Side-chain changes in a minibinder for a UspA-like protein

An exposed β-strand poses a double chemical problem: its backbone needs hydrogen-bond partners, while the nonpolar side chains around it need shelter from water. The site on this target, a universal stress protein UspA-like protein from Cyanobacteriota, offered such a strand amid helices and loops. All structures and binding changes described here were predicted by computation, not observed.

Target sequence: MFKRILVAVDDSDMAAEVIEALGQLDLVPESLVVLTHVISPAESGLGQSADVSQPTGHWQNLESRLEDYCQEVNELFENTVDVLLEIVAGEPATEIIRLAHIHQAELILLGSRGLTGVSRILKGSVSGQVVEEAPCSVFVVKSSPSG

Starting minibinder, 81 residues: STYEELKKALGKSVDYLLVIKIKDPSPETSLKELLEEAFEIVKKNFKKLDPDTQIVALFIFKDDKSFVPFPYKDVLEAVAQ

Co-folded model of the target and the binder:
Amino acid sequence: MFKRILVAVDDSDMAAEVIEALGQLDLVPESLVVLTHVISPAESGLGQSADVSQPTGHWQNLESRLEDYCQEVNELFENTVDVLLEIVAGEPATEIIRLAHIHQAELILLGSRGLTGVSRILKGSVSGQVVEEAPCSVFVVKSSPSG
Amino acid sequence: STYEELKKALGKSVDYLLVIKIKDPSPETSLKELLEEAFEIVKKNFKKLDPDTQIVALFIFKDDKSFVPFPYKDVLEAVAQ
Repeated sequence: MFKRILVAVDDSDMAAEVIEALGQLDLVPESLVVLTHVISPAESGLGQSADVSQPTGHWQNLESRLEDYCQEVNELFENTVDVLLEIVAGEPATEIIRLAHIHQAELILLGSRGLTGVSRILKGSVSGQVVEEAPCSVFVVKSSPSG
Repeated sequence: STYEELKKALGKSVDYLLVIKIKDPSPETSLKELLEEAFEIVKKNFKKLDPDTQIVALFIFKDDKSFVPFPYKDVLEAVAQ
């Protein structure tokens, strides 16, 4: 049984599809789900200008959305699993792989935009690098068209 | 390379891609035994998996990587043989 799952979500509508796919897993009680968001260099550079004391609710909205996803995971497994929220800054694939080592993840679950063929999923994308370099199995969720 | 082999084997459009990694298999382990192990990992850990999910069994031998890319249906058939 997979007991330690790393779930990577971005700041988009794809995160809900990733969490829905997590529900396909048969997790035992007290399994660990590490819900991860990587703040990109561009995102971490927001508010670097002179008036940067408070981006207009961006970080509050992000933190609130990530907490809501944690609640959704808890509801999905009827509060039987442990959920840990990891927010880190850096290159997405690099940080996801690093966190998988730290938490001894047995599965990484993430999304990939533009999955109209495996060739596109594997070309220089975050998911392609994770598949190649991760220390464990990987479950990749295709981005649905906005319809 | 492993990446290019994946790309060639998985040209279809899919909703999910599941990559099962089996580390350091014995050199004597047959392909059928590796596919059986990959199938048991899927069976053990998933309540229900979409039949169109592509399953790639990626075998890692020390510093080299090898893989056997099979759709989930083909894994079921190979294990049944």

Each candidate was made from the parent sequence, meaning the best design so far, and compared with it. Mutations always refer to the binder.

When L10W/V19M/K21I/N45I was introduced into the starting design, predicted binding was greatly weakened, and no reliable bound structure emerged. Binder Lys21 had hydrogen-bonded to the target backbone at Val131 and Ala134, and binder Asn45 to that of target Phe2. Isoleucine side chains cannot make these bonds, a plausible cost, though the other mutations may have contributed.

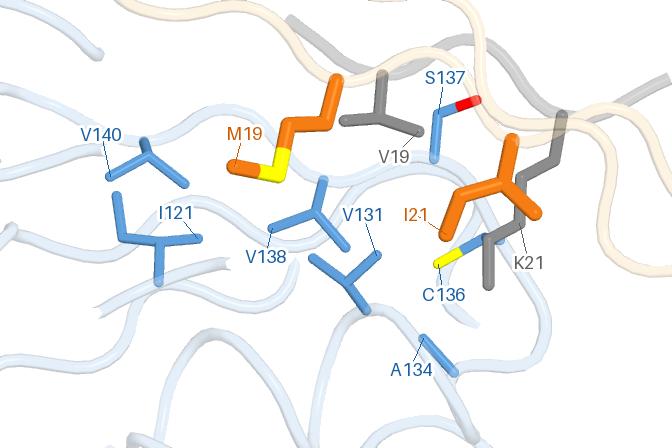
K21I and V19M near target Val131, Ala134 and Val138, with old side chains gray, new ones orange and target residues blue. Dashes in these pictures mark polar contacts in a single prediction; the discussion ignores those that don't recur across predictions.

For L18Y/F46Y, the computed verdict was much worse binding, with no dependable placement on the target. Binder Leu18 and Phe46 had both rested against target Phe139. Tyrosines may have crowded that nonpolar patch or buried unpartnered hydroxyls there.

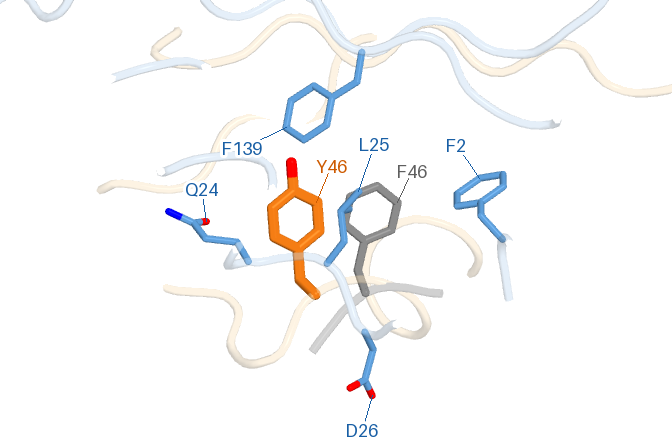
F46Y with target Phe2, Gln24, Leu25 and Phe139.

In silico, K44F/N45I sharply lowered affinity and left the bound arrangement uncertain. Binder Lys44 and Asn45 had lain against the target's N-terminus, where the asparagine bonded to the backbone of target Phe2. Added hydrophobicity perhaps could not replace that polar contact.

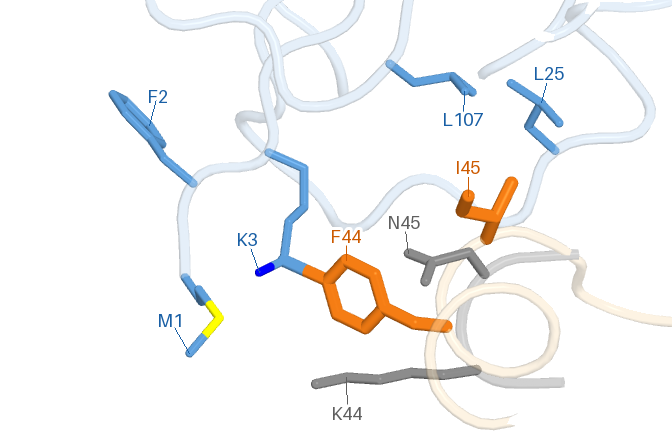
K44F and N45I near target Met1, Phe2 and Leu25.

Once the binder took on I20K, its modelled engagement was severely impaired, and no trustworthy complex formed. Binder Ile20 had only grazed target Ser137, so its contacts explain little. A charge here may have disturbed the binder's own fold around its first strand, which paired with the target.

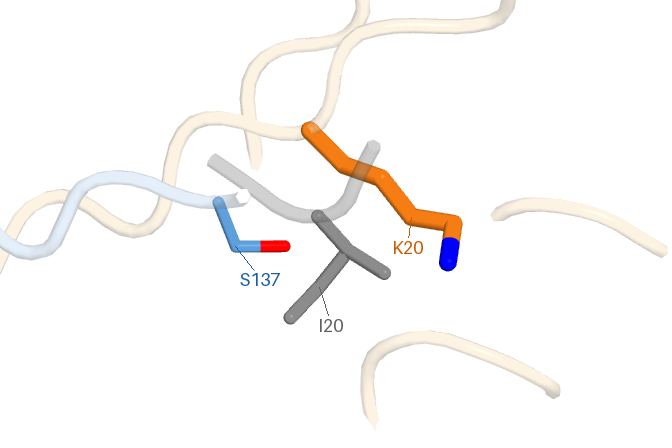
I20K beside target Ser137.

The binder with K23F was expected to bind more avidly than the parent sequence. Binder Lys23, on the first strand, had scarcely reached target Pro135, whereas phenylalanine settled against target Pro135 and Cys136. An aromatic face probably suited this nonpolar loop better than a flexible, charged chain. K23F was carried forward.

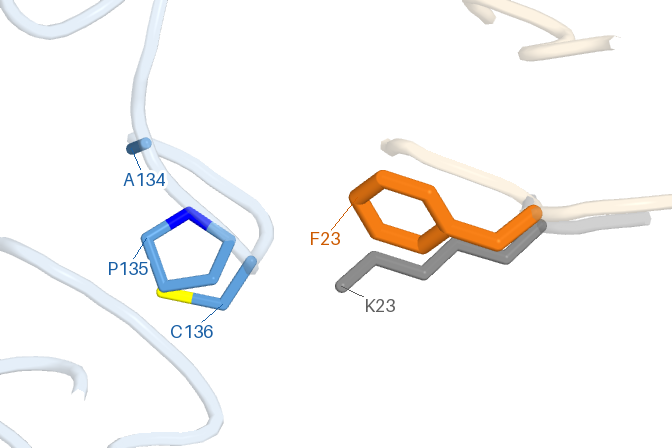
K23F with target Ala134, Pro135 and Cys136.

According to the prediction, K65E left the binder about as good at holding the target as before. Binder Lys65, on the third strand, had brushed target Glu132, and glutamate made no lasting contact. Tolerance of a charge reversal suggested that this pairing mattered little. The mutation was not kept.

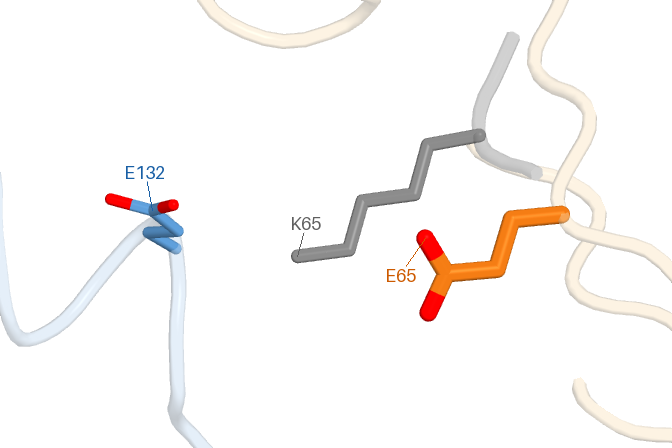
K65E near target Glu132.

When K7E/L17V entered the parent sequence, predicted binding improved. In the binder's first helix, Glu7 hydrogen-bonded to target Ser119, where lysine had lacked a steady partner. Binder Val17 kept the backbone bond to target Val140 and added contact with target Val118, although binder Phe23 lost touch with target Cys136. Either mutation could have supplied the gain, and both were carried forward.

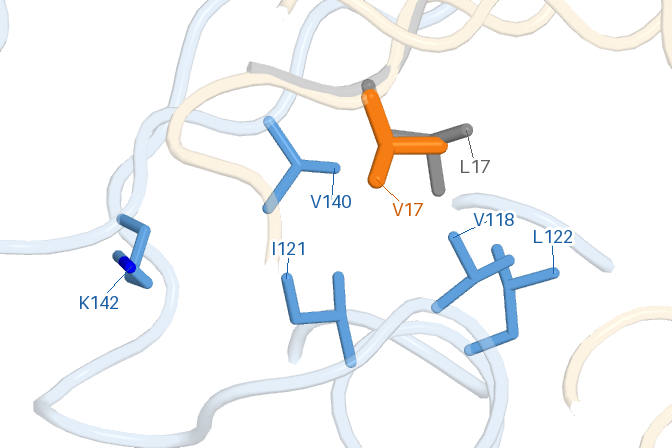
L17V among target Val118, Ile121 and Val140.

The computed verdict on D15Y/L18E was far poorer binding, without a credible bound structure. Binder Asp15 had formed a salt bridge with target Lys142, and binder Leu18 had covered target Phe139. The candidate removed a charge that had a partner and placed one beside a nonpolar ring, both plausible penalties.

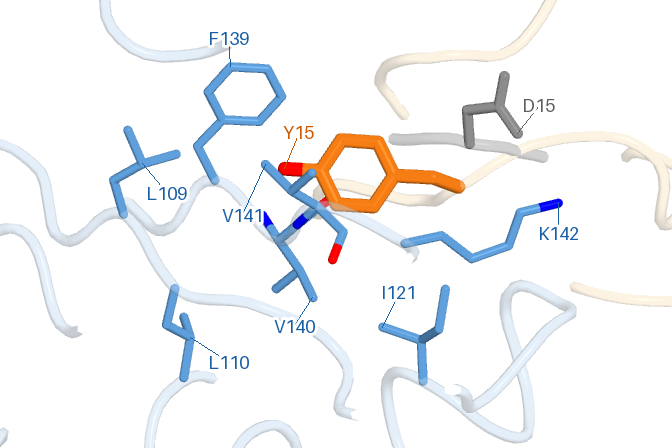
D15Y, with the variant laid onto the earlier design's pose, near target Val140, Val141 and Lys142.

In silico, T29S lowered affinity. Neither threonine nor serine at this binder loop position made steady contact with the target, and binder Glu7 even gained a salt bridge to target Lys142. The contacts did not explain the loss.

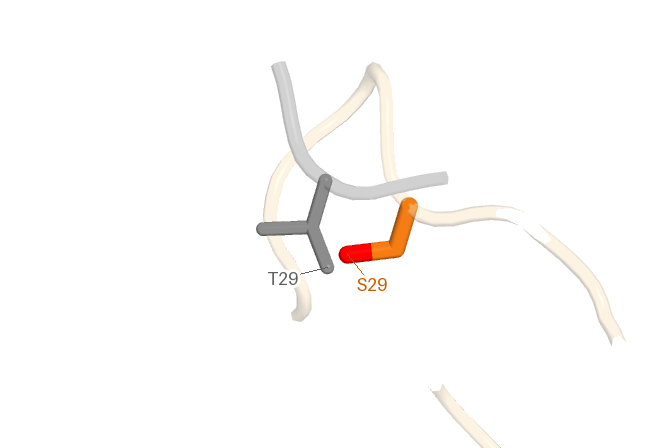
T29S, with no target residue close enough to be drawn.

With V19Y/L49Q, the binder's engagement was predicted to be badly impaired. Binder Tyr19 kept valine's backbone bond and spread from target Val131 onto Val138 and Val140. However, binder Leu49 had leaned on target Gln24 and Phe139, while glutamine only skimmed the former, and binder Asp50 lost its backbone bond to that same target glutamine. Lost nonpolar cover or crowding by tyrosine may have outweighed the added contacts.

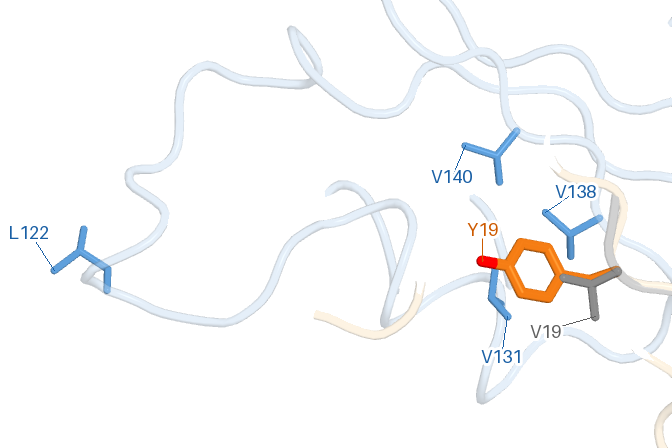
V19Y with target Val131, Val138 and Val140.

The binder carrying S1I/F46W was expected to bind far less avidly than the parent sequence. Binder Ile1 gained a backbone bond to target Ile121, and binder Trp46 kept phenylalanine's neighbors while also reaching target Phe2 and Leu107. Yet the bond from binder Asp50 to target Gln24 disappeared. The larger ring may have displaced its loop, though its effect was not isolated.

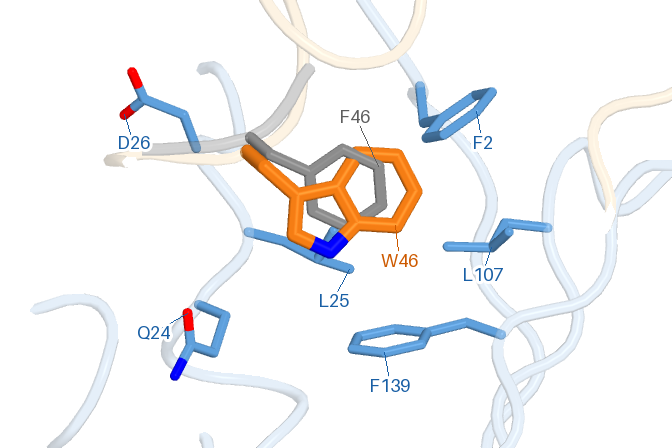
F46W among target Phe2, Leu25, Leu107 and Phe139.

According to the prediction, S1A/D50L made the binder worse at holding the target. Binder residue 1 remained without a steady partner, while binder Leu50 exchanged aspartate's backbone hydrogen bond with target Gln24 for simple packing. That trade may have been unfavorable, despite new contacts elsewhere.

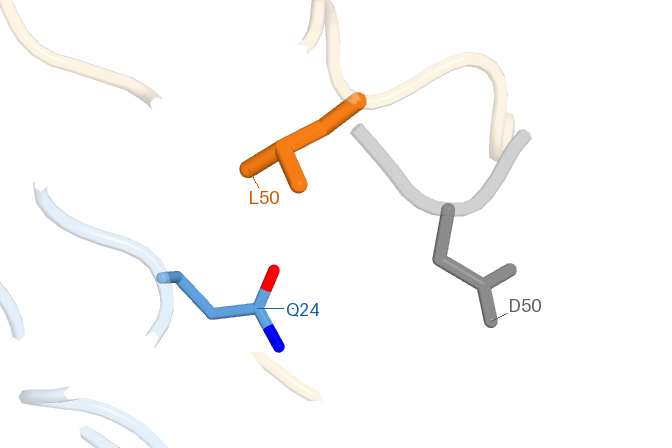
D50L near target Gln24, with the old binder laid onto the new pose.

When D15N/Y16F/V19L/L49R was introduced, modelled binding weakened greatly. Binder Asn15 retained the backbone bond to target Lys142 but lost the salt bridge, and binder Arg49 gave up leucine's packing against target Gln24 and Phe139. Binder Phe16 and Leu19 preserved their predecessors' contacts, so the charge changes seemed the likelier causes.

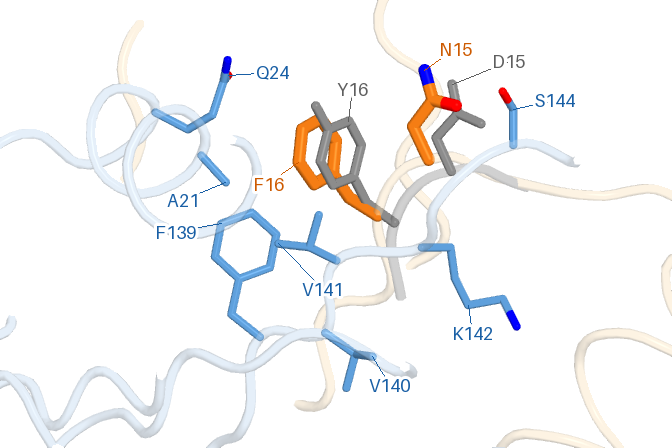
Y16F and D15N with target Ala21, Phe139, Val141 and Lys142.

For L6Y/G11E/V14P/E36D, the computed verdict was improved binding. Binder Leu6 had touched target Val118; tyrosine instead lay across target Gly128, Val131 and Val140 and hydrogen-bonded to target Ser127, a setting suited to a ring with a polar tip. Binder Glu11 gained a backbone bond to target Lys142, and binder Thr2 and Leu10 found new packing, suggesting that the first helix had reseated. Binder Pro14 stayed marginal and Asp36 made no steady contact. All four mutations were carried forward, with no way to divide the credit.

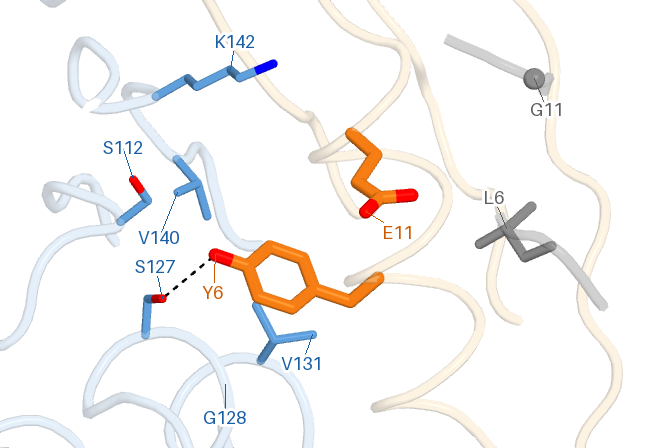
L6Y and G11E near target Ser127, Val131, Val140 and Lys142, with the old binder laid onto the new pose.

In silico, Y16F left affinity essentially unchanged. Either ring at this binder strand position nestled among target Ala21, Gln24, Phe139 and Val141, so the hydroxyl appeared dispensable. The parent sequence kept tyrosine.

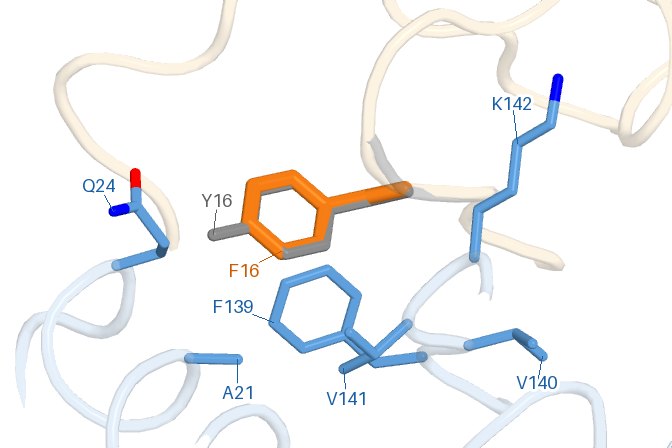
Y16F among target Ala21, Gln24, Phe139 and Val141.

Once the binder took on V19L/I20L/K21R/F46Q, its predicted engagement fell steeply. The three strand mutations largely maintained their contacts. Binder Gln46, however, abandoned the cluster of target Phe2, Leu25 and Phe139 that phenylalanine had occupied, and binder Leu10 and Glu11 lost backbone bonds to target Lys142. Vacating that hydrophobic patch was a likely contributor.

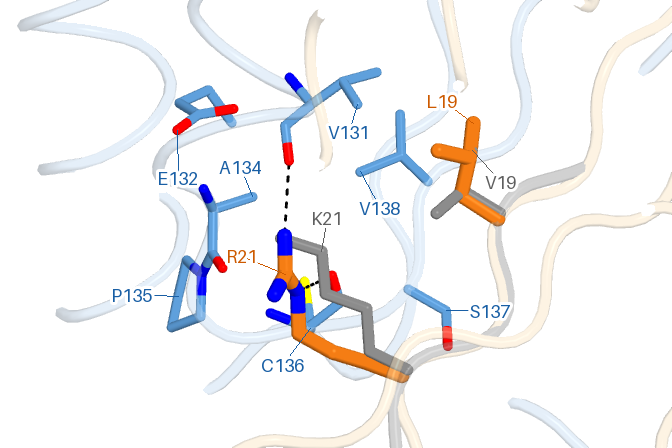
K21R and V19L with target Val131, Ala134, Cys136 and Val138.

The binder with T2V/F46Y was expected to bind much less avidly than the parent sequence. Binder Val2 still met target Val131 and Glu132, and binder Tyr46 still met target Phe2, Leu25 and Phe139, so the contacts gave no clear explanation. One possibility was the cost of stripping water from a hydroxyl in nonpolar surroundings.

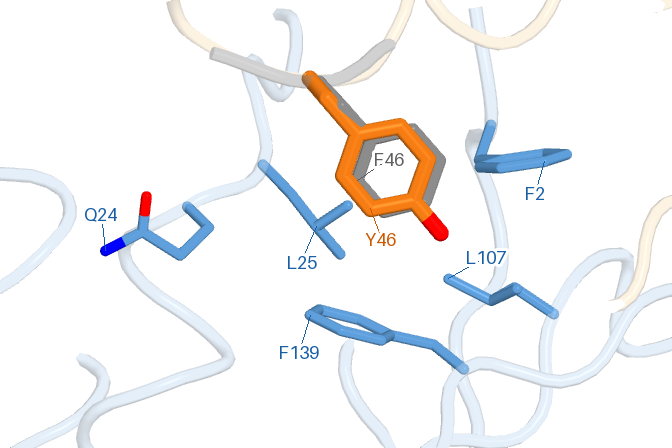
F46Y with target Phe2, Leu25, Leu107 and Phe139.

According to the prediction, Y16R made the binder far worse at holding the target. Arginine gained a salt bridge to target Glu20 and a hydrogen bond to target Gln24, but lost tyrosine's contact with target Val141. Binder Phe46 also parted from target Phe2. The new polar bonds apparently could not repay the lost packing.

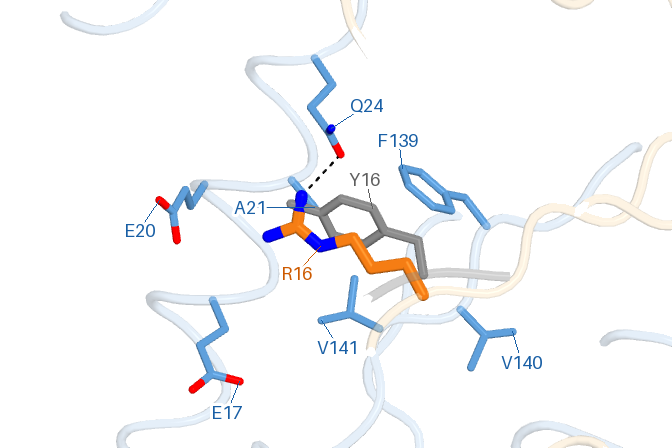
Y16R near target Glu20, Gln24, Phe139 and Val141.

The best design overall combined K23F, K7E/L17V and L6Y/G11E/V14P/E36D, and was predicted to bind far better than the starting minibinder.

Final sequence: STYEEYEKALEKSPDYVLVIKIFDPSPETSLKELLDEAFEIVKKNFKKLDPDTQIVALFIFKDDKSFVPFPYKDVLEAVAQ

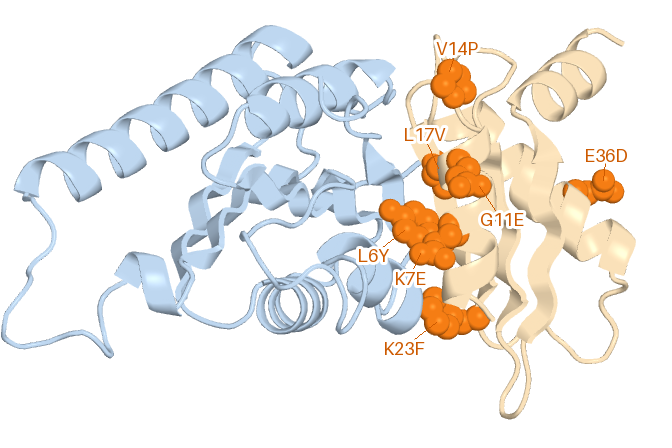
The whole final complex, with the target pale blue, the binder pale orange and side chains that differ from the start as orange spheres.

The predictions favored a binder that paired its backbone with the target's, through binder Asp15, Val17 and Val19 opposite target Lys142, Val140 and Val138. Around that pairing they favored nonpolar cover: tyrosine or phenylalanine at binder position 16, with binder Leu18 and Phe46, all gathered about target Phe139, and binder Phe23 against target Pro135. Binder Tyr6 extended the interface onto the target helix, although its benefit was seen only in combination. Polar side chains sat where they had specific partners, as with binder Lys21 and Asn45 bonding to the target backbone.

The predictions disfavored arginine at binder position 16, lysine at 20 and, for unclear reasons, serine at 29. Every candidate that enlarged binder Val19 or replaced binder Asp15, Leu18, Lys21, Asn45, Phe46 or Leu49 also fared much worse, though always with other mutations present. Extra contacts alone were a poor guide: the favored designs added packing at the edges while preserving the strand pairing and the hydrophobic center.